# Fitting a minibinder to a bacterial immunity protein

A surface that mixes aromatic and aliphatic side chains with charged groups poses a chemical problem: a binder must bury the greasy parts without stranding polar atoms away from water. The site on immunity protein 8 of a Bacillota polymorphic toxin system posed this problem to a 66-residue minibinder.

Target sequence: MSTITYHGPVGDTIENPTAVFIKELVLDREADYWTQGSGDSSLDIEGIDERLIFFYDEPYGFFIMRHPDYLAPYDENTDIEVVEHLLGGEPMRVPSCCYVSRNQAYKILSEFVENKRIATDINWKDIYEIDFDHGYDF

Starting binder sequence: MKLSREERIKKGFEAMNKFLEENGSPIKVEYSSNEAFFLFAVPLISKAIKDEELRKRFLEAVKKYL

A model of the two together, with the target as the first chain:
């Protein structure tokens, strides 16, 4: 049975998080949880190359990225706004079209934890292919 | 020998900033022990590199630290 590890923004690490924990985390936890410490959460499963890195921003919802392929949910019908999130205290710009609602995030994250699968009914898109003002000028 | 998570992140930032400096980029990425910041910075800086061959070299330079 593969170990699942949750890493939270304030150094809160949980092995094999329960379904109750995931439900509270995704559906109920206040946004200020992701304004602290590292600013992000991750879920890692032993033996699975992909992991999910995520954080929350009002009013957009959850940003969820699949590592290492840099895939995020994408809604082509959403006007792109630049959302700035603090990761380890440093601002990172991400596109608003890659956020999902709390309910959709719960479906994605529960599927990953319970069935060790990436949700297939999500339009996953390479962040590289999304045109937004990320703020870097090479 | 396997690098610890912290050592891997540190070497990743070093490789990234070395590449940027060697190629004349004004981008300077402050070191953070935060893995997510490093992992998000890679694709975003990659987007800023318009030359396809240079971008591939950037990704190769940081690949082993991801």

Every structure and binding outcome here was predicted, and none was measured. Each round mutated the parent sequence, meaning the best design so far, and only improvements were carried forward.

## 1. I27L

The binder's loop residue Ile27 lay against target Tyr136, Asp137 and Phe138. With I27L engineered in, the target was predicted to find the binder an essentially unchanged partner. Leucine kept only the Tyr136 contact, so the other two were apparently dispensable.

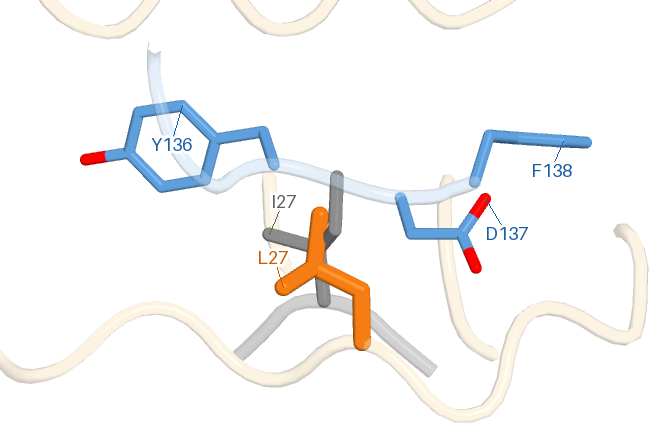
I27L, with the old side chain in gray, the new in orange, and target Tyr136, Asp137 and Phe138 in blue. Only one of the repeated predictions is pictured each time, with dashes for its possible hydrogen bonds; a bond that most other predictions lack is treated as absent in the text.

## 2. L39E/P43N

In binder helix 2, Leu39 touched target His67, and Pro43 touched target Tyr70. When introduced, L39E/P43N severely impaired predicted binding. No reliable pose emerged. Burying polar groups may have been costly, but neither mutation was tested alone.

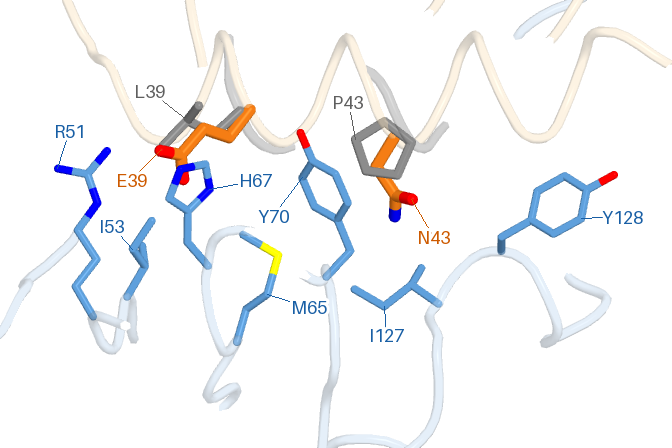
L39E/P43N laid onto the parent's pose, near target His67 and Tyr70.

## 3. L39P

Binder Leu39, the neighbor of target His67, next became proline. According to the prediction, the L39P variant bound far worse than the parent sequence. It could not be placed with confidence. Proline lacks a backbone amide hydrogen and may have distorted helix 2.

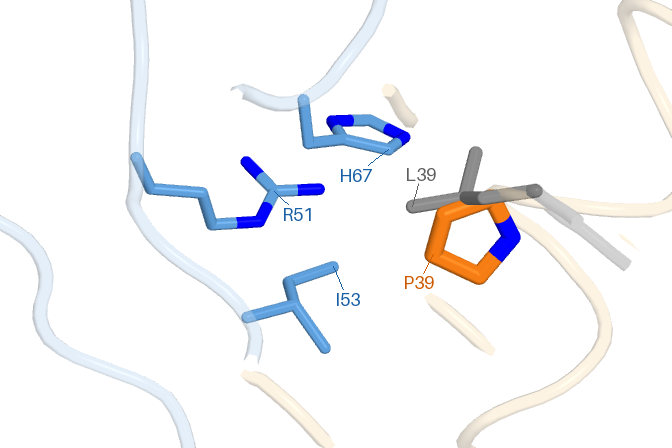
L39P beside target Arg51, Ile53 and His67.

## 4. S25V

The binder's loop residue Ser25 rested against target Phe138. In the computational screen, S25V was predicted to weaken binding greatly. The complex was uncertain, but branched valine may have crowded a loop suited to a small polar residue.

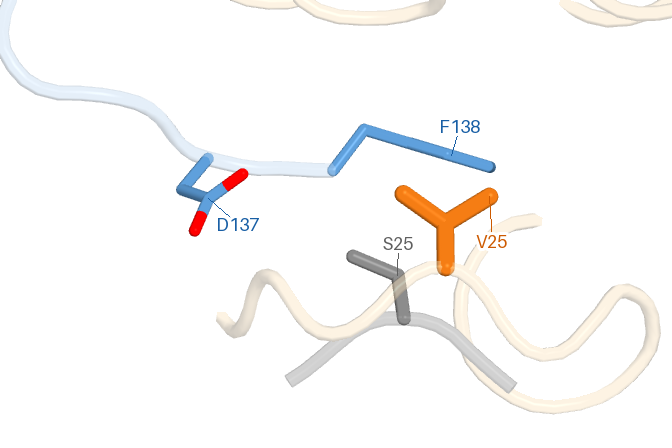
S25V laid onto the parent's pose, near target Asp137 and Phe138.

## 5. L39F/I45L

On binder helix 2, Leu39 met target His67, and Ile45 met target Tyr136. Per the model, L39F/I45L probably lowered affinity. No dependable pose was found. Both replacements were hydrophobic, which suggested a problem of shape at one or both positions.

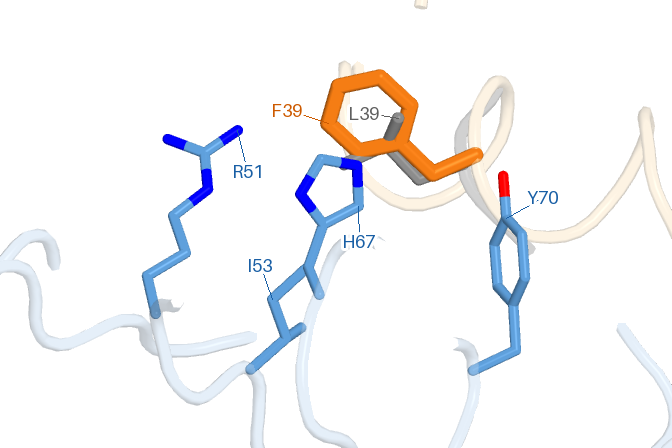
L39F near target Arg51, Ile53, His67 and Tyr70.

## 6. L20W/A41W

Leu20 in binder helix 1 contacted target Phe138, while Ala41 in helix 2 grazed target Met92 and Tyr136. With L20W/A41W built in, the binder was expected to be a looser partner. Its placement was unresolved, and either tryptophan might have been too bulky.

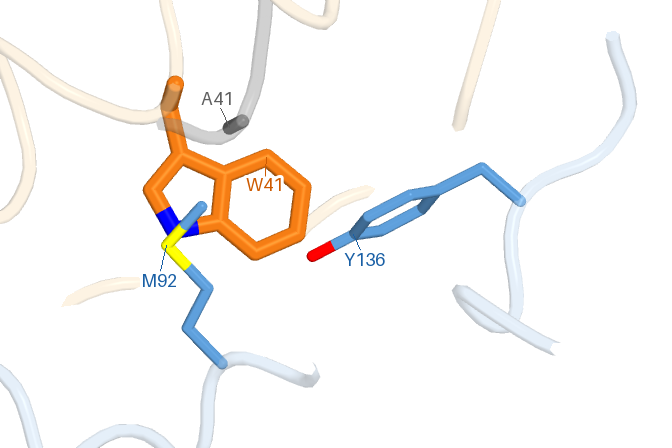
A41W beside target Met92 and Tyr136.

## 7. A48L

Ala48 in binder helix 2 sat against target Tyr136. Introducing A48L sharply impaired modelled binding. No trustworthy contacts could be read, but leucine plausibly overfilled a space that had accommodated a methyl group.

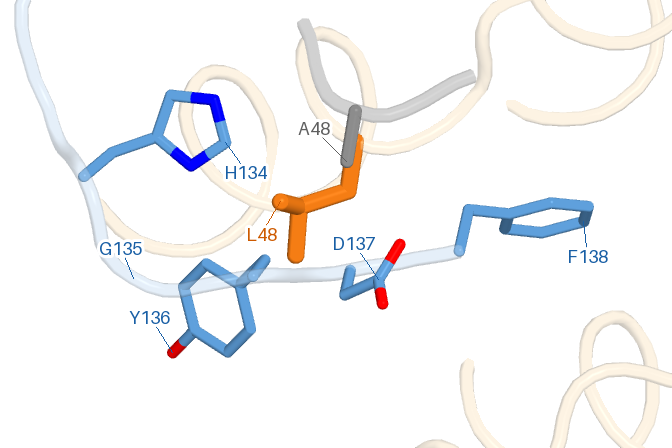
A48L laid onto the parent's pose, along target His134 through Phe138.

## 8. I49V

The binder's loop residue Ile49 leaned on target Phe138. The prediction had the I49V variant binding worse than the parent sequence. The pose became uncertain. Losing one carbon may have loosened the packing around that ring.

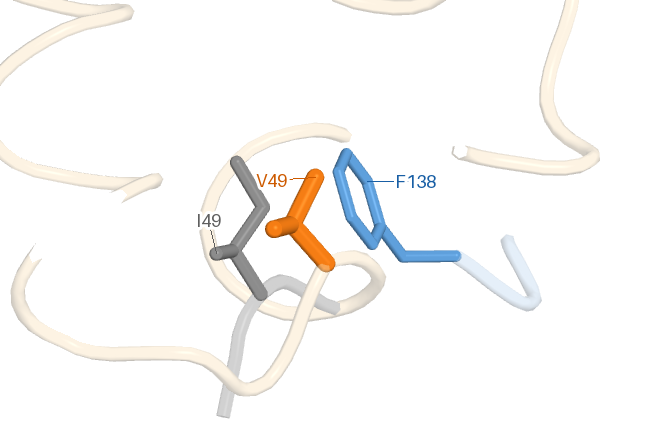
I49V laid onto the parent's pose, beside target Phe138.

## 9. N34S/P43L

The binder's loop residue Asn34 hydrogen-bonded to target Asp40 and the Ser38 backbone, and touched Leu87 and Gly88. Binder Pro43 met target Tyr70. In the screen, N34S/P43L was predicted to strengthen binding greatly, and the variant became the parent sequence.

Ser34 kept the Asp40 hydrogen bond and lay against Ser38 and Leu87, while Leu43 reached target Ile127 and Tyr128 as well as Tyr70. Leucine probably buried more surface and suited the helix better than proline, although the two mutations' contributions were not separated.

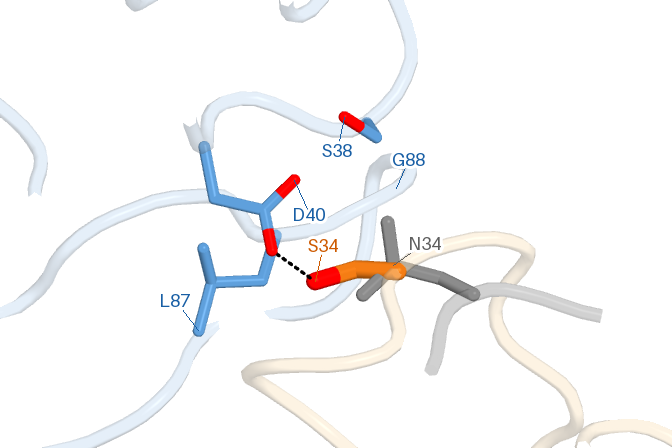
N34S among target Ser38, Asp40, Leu87 and Gly88.

## 10. L54W

Leu54 in binder helix 3 touched target Phe138. Per the model, L54W probably reduced affinity. Tryptophan made no consistent target contact, and binder Ser25 and Ile27 lost contacts with the target's terminal loop, suggesting that its bulk disturbed nearby packing.

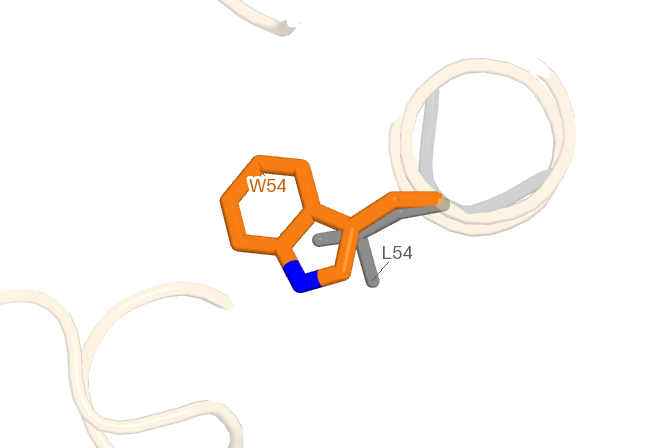
L54W, with the old binder laid onto the new pose and no target residue close enough to draw.

## 11. L66Q

The binder's last residue, Leu66, only brushed target Arg51, His67 and Tyr70. With L66Q engineered in, the target was predicted to find the binder a tighter partner, and the mutation was kept. Glutamine hydrogen-bonded to His67 and Tyr70, so its amide likely suited these polar ring groups better than a hydrocarbon had.

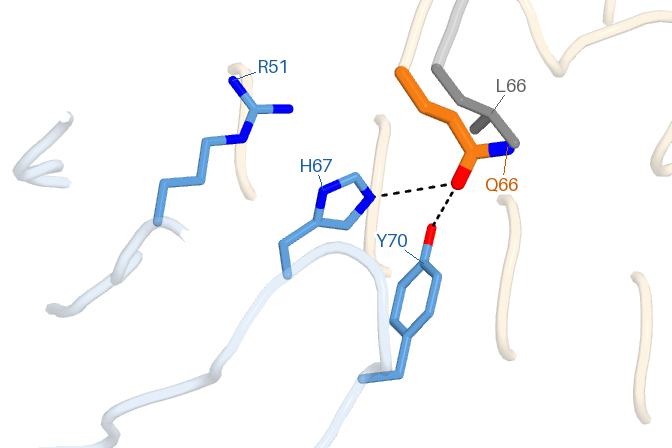
L66Q near target Arg51, His67 and Tyr70.

## 12. R5Y/K47L

Arg5 in binder helix 1 touched target His7. Lys47 in helix 2 hydrogen-bonded to the backbone of target Tyr128 and Ile130 and formed a salt bridge with Asp131. When introduced, R5Y/K47L badly impaired predicted binding. Tyr5 found no lasting partner, and Leu47 kept only the packing against Tyr128. Losing lysine's polar network was a likely cause, though R5Y may have contributed.

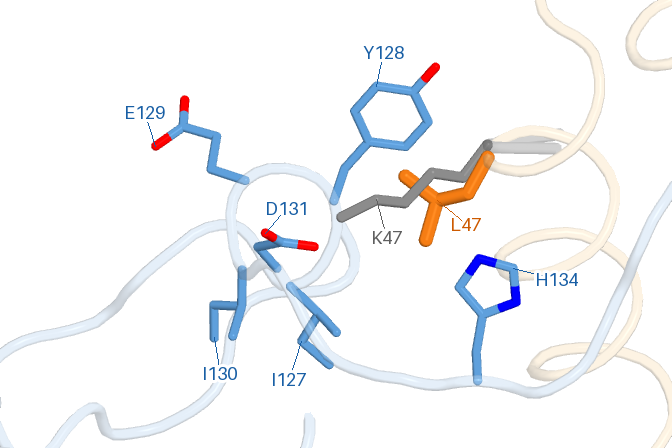
K47L beside target Tyr128, Ile130 and Asp131.

## 13. E30K/L44A

The binder's loop residue Glu30 touched target Glu90, while Leu44 in helix 2 met target Phe132, His134 and Tyr136. According to the prediction, E30K/L44A bound about as well as the parent sequence. Lys30 touched Glu90 without forming a salt bridge, and Ala44 lost only Phe132. Both positions may have been tolerant, or the effects may have cancelled.

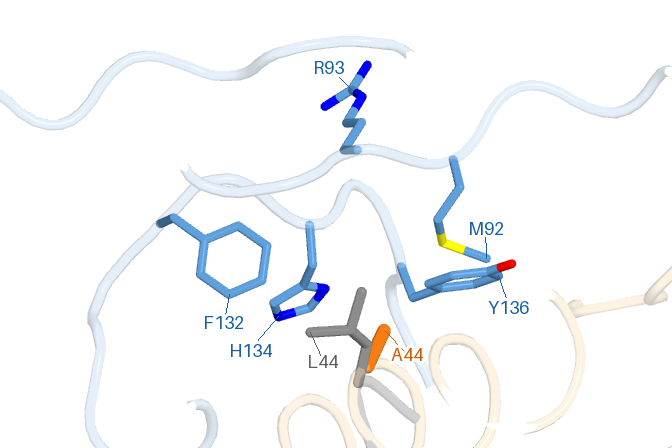
L44A near target Phe132, His134 and Tyr136.

## 14. I27R/F40M

Binder Ile27 lay along target Tyr136 through Phe138, and Phe40 in helix 2 contacted target Phe63, Met92, Val94, Ile127 and Phe132. The screen predicted that I27R/F40M strengthened binding, and both mutations were carried forward.

Arg27 still touched Tyr136, formed a salt bridge with Asp137, and hydrogen-bonded to the backbone of target Gly135 and Asp137. Met40 retained Met92 and Ile127. Arginine's polar bonds offered a plausible explanation, but neither mutation was isolated.

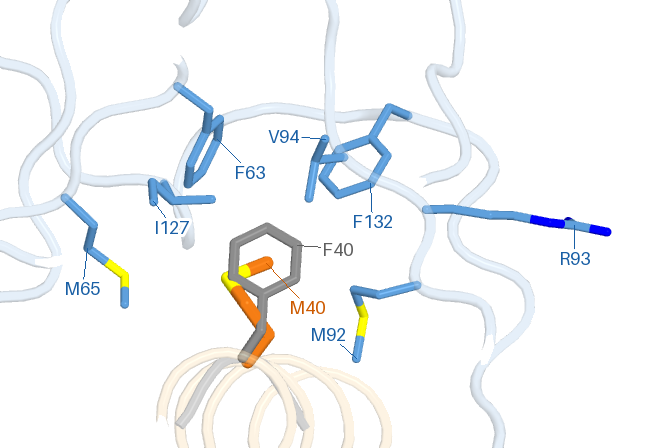
F40M among target Phe63, Met92, Val94, Ile127 and Phe132.

## 15. K63S

Lys63 in binder helix 3 had no persistent target contact. Per the model, K63S probably did little to alter affinity. Serine had none either, as expected for a position outside the interface.

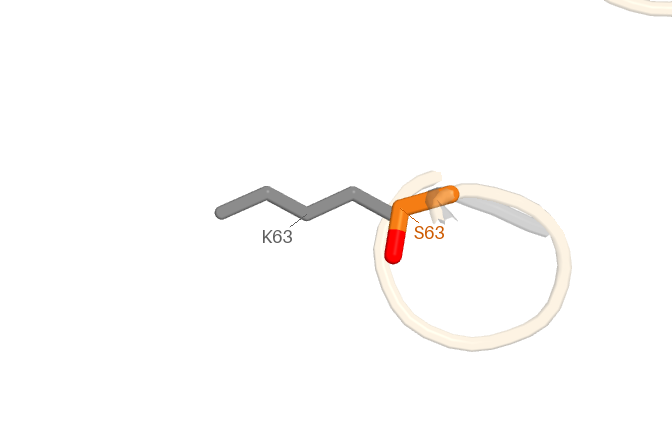
K63S, with no target residue close enough to draw.

## 16. S46N

Ser46 in binder helix 2 skimmed target Tyr128. With S46N built in, the binder was expected to be much the same partner. Asparagine also scarcely reached the ring, probably too little to matter.

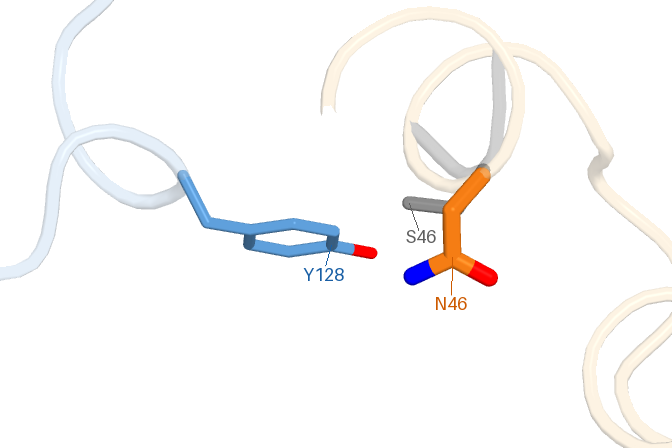
S46N near target Tyr128.

## 17. F37W

Phe37 in binder helix 2 nestled against target Leu87, Glu90 and Met92. Introducing F37W impaired computed binding. Tryptophan kept those neighbors and added target Pro91, so the contacts did not explain the decline.

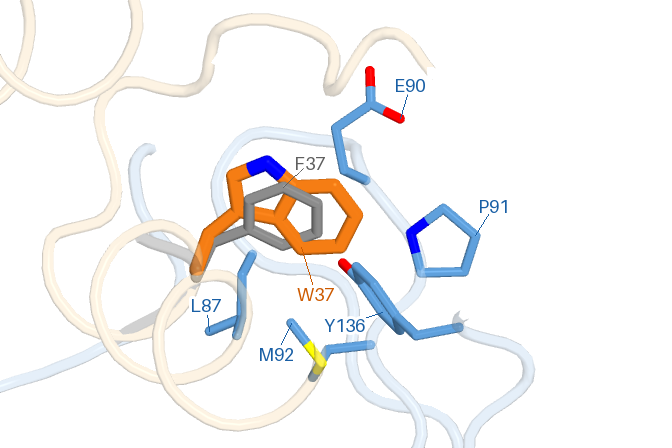
F37W beside target Leu87, Glu90, Pro91 and Met92.

## 18. L44Y

Binder Leu44 now rested on target His134 and Tyr136. According to the prediction, the L44Y variant bound much like the parent sequence. Tyrosine added contacts with target Met92 and Phe132 and a hydrogen bond to the Arg93 backbone. The cost of stripping water from its hydroxyl may have offset these gains.

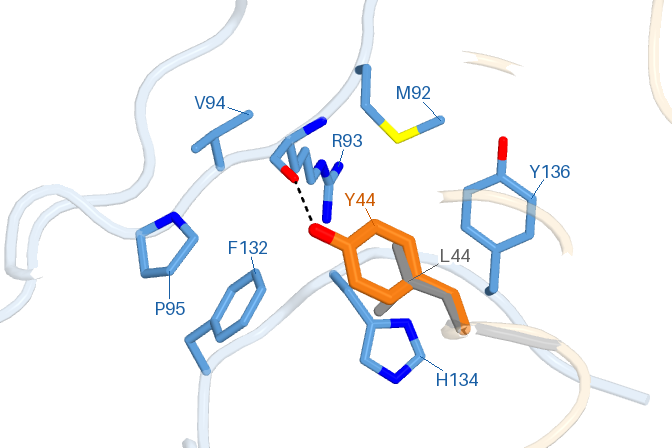
L44Y among target Met92, Arg93, Phe132, His134 and Tyr136.

## What the predictions favored

The best design came from round 14 and carried I27R/N34S/F40M/P43L/L66Q. It had a confidently modelled interface and was predicted to bind far better than the start.

Final binder sequence: MKLSREERIKKGFEAMNKFLEENGSPRKVEYSSSEAFFLMAVLLISKAIKDEELRKRFLEAVKKYQ

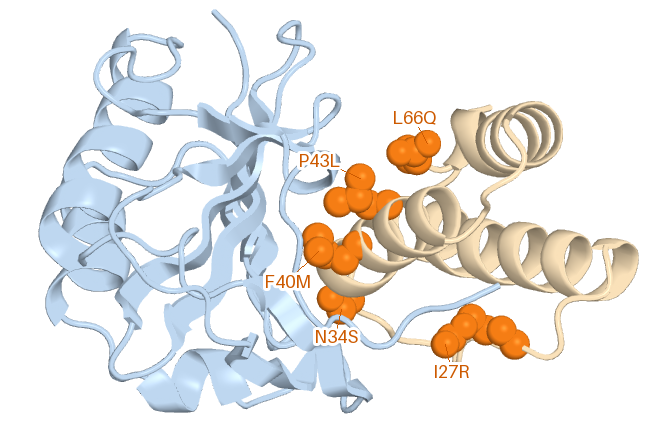
The final complex, with the target in pale blue, the binder in pale orange, and side chains changed from the start as orange spheres.

The predictions favored a hydrophobic face on binder helix 2: phenylalanine at 37 against target Leu87 and Met92, leucine at 39 against His67, methionine at 40 against Met92 and Ile127, and leucine at 43 spanning Tyr70, Ile127 and Tyr128. A second cluster, including binder Leu20, Ile49 and Leu54, surrounded target Phe138, with small residues preferred at binder positions 25 and 48.

Around this packing, the favored designs matched polar groups. Binder Arg27 and Lys47 paired with target Asp137 and Asp131 and the nearby backbone, binder Ser34 with target Asp40, and binder Gln66 with target Tyr70. The evidence for binder positions 20, 34, 40, 43 and 47, and for arginine at 27, came only from paired mutations.

Binder positions 44, 46 and 63 tolerated the replacements tried. The predictions argued against proline at 39, extra bulk at 25, 37, 48 or 54, and a shorter side chain at 49. Less directly, they also disfavored making 39 and 43 polar or removing the charge at 47.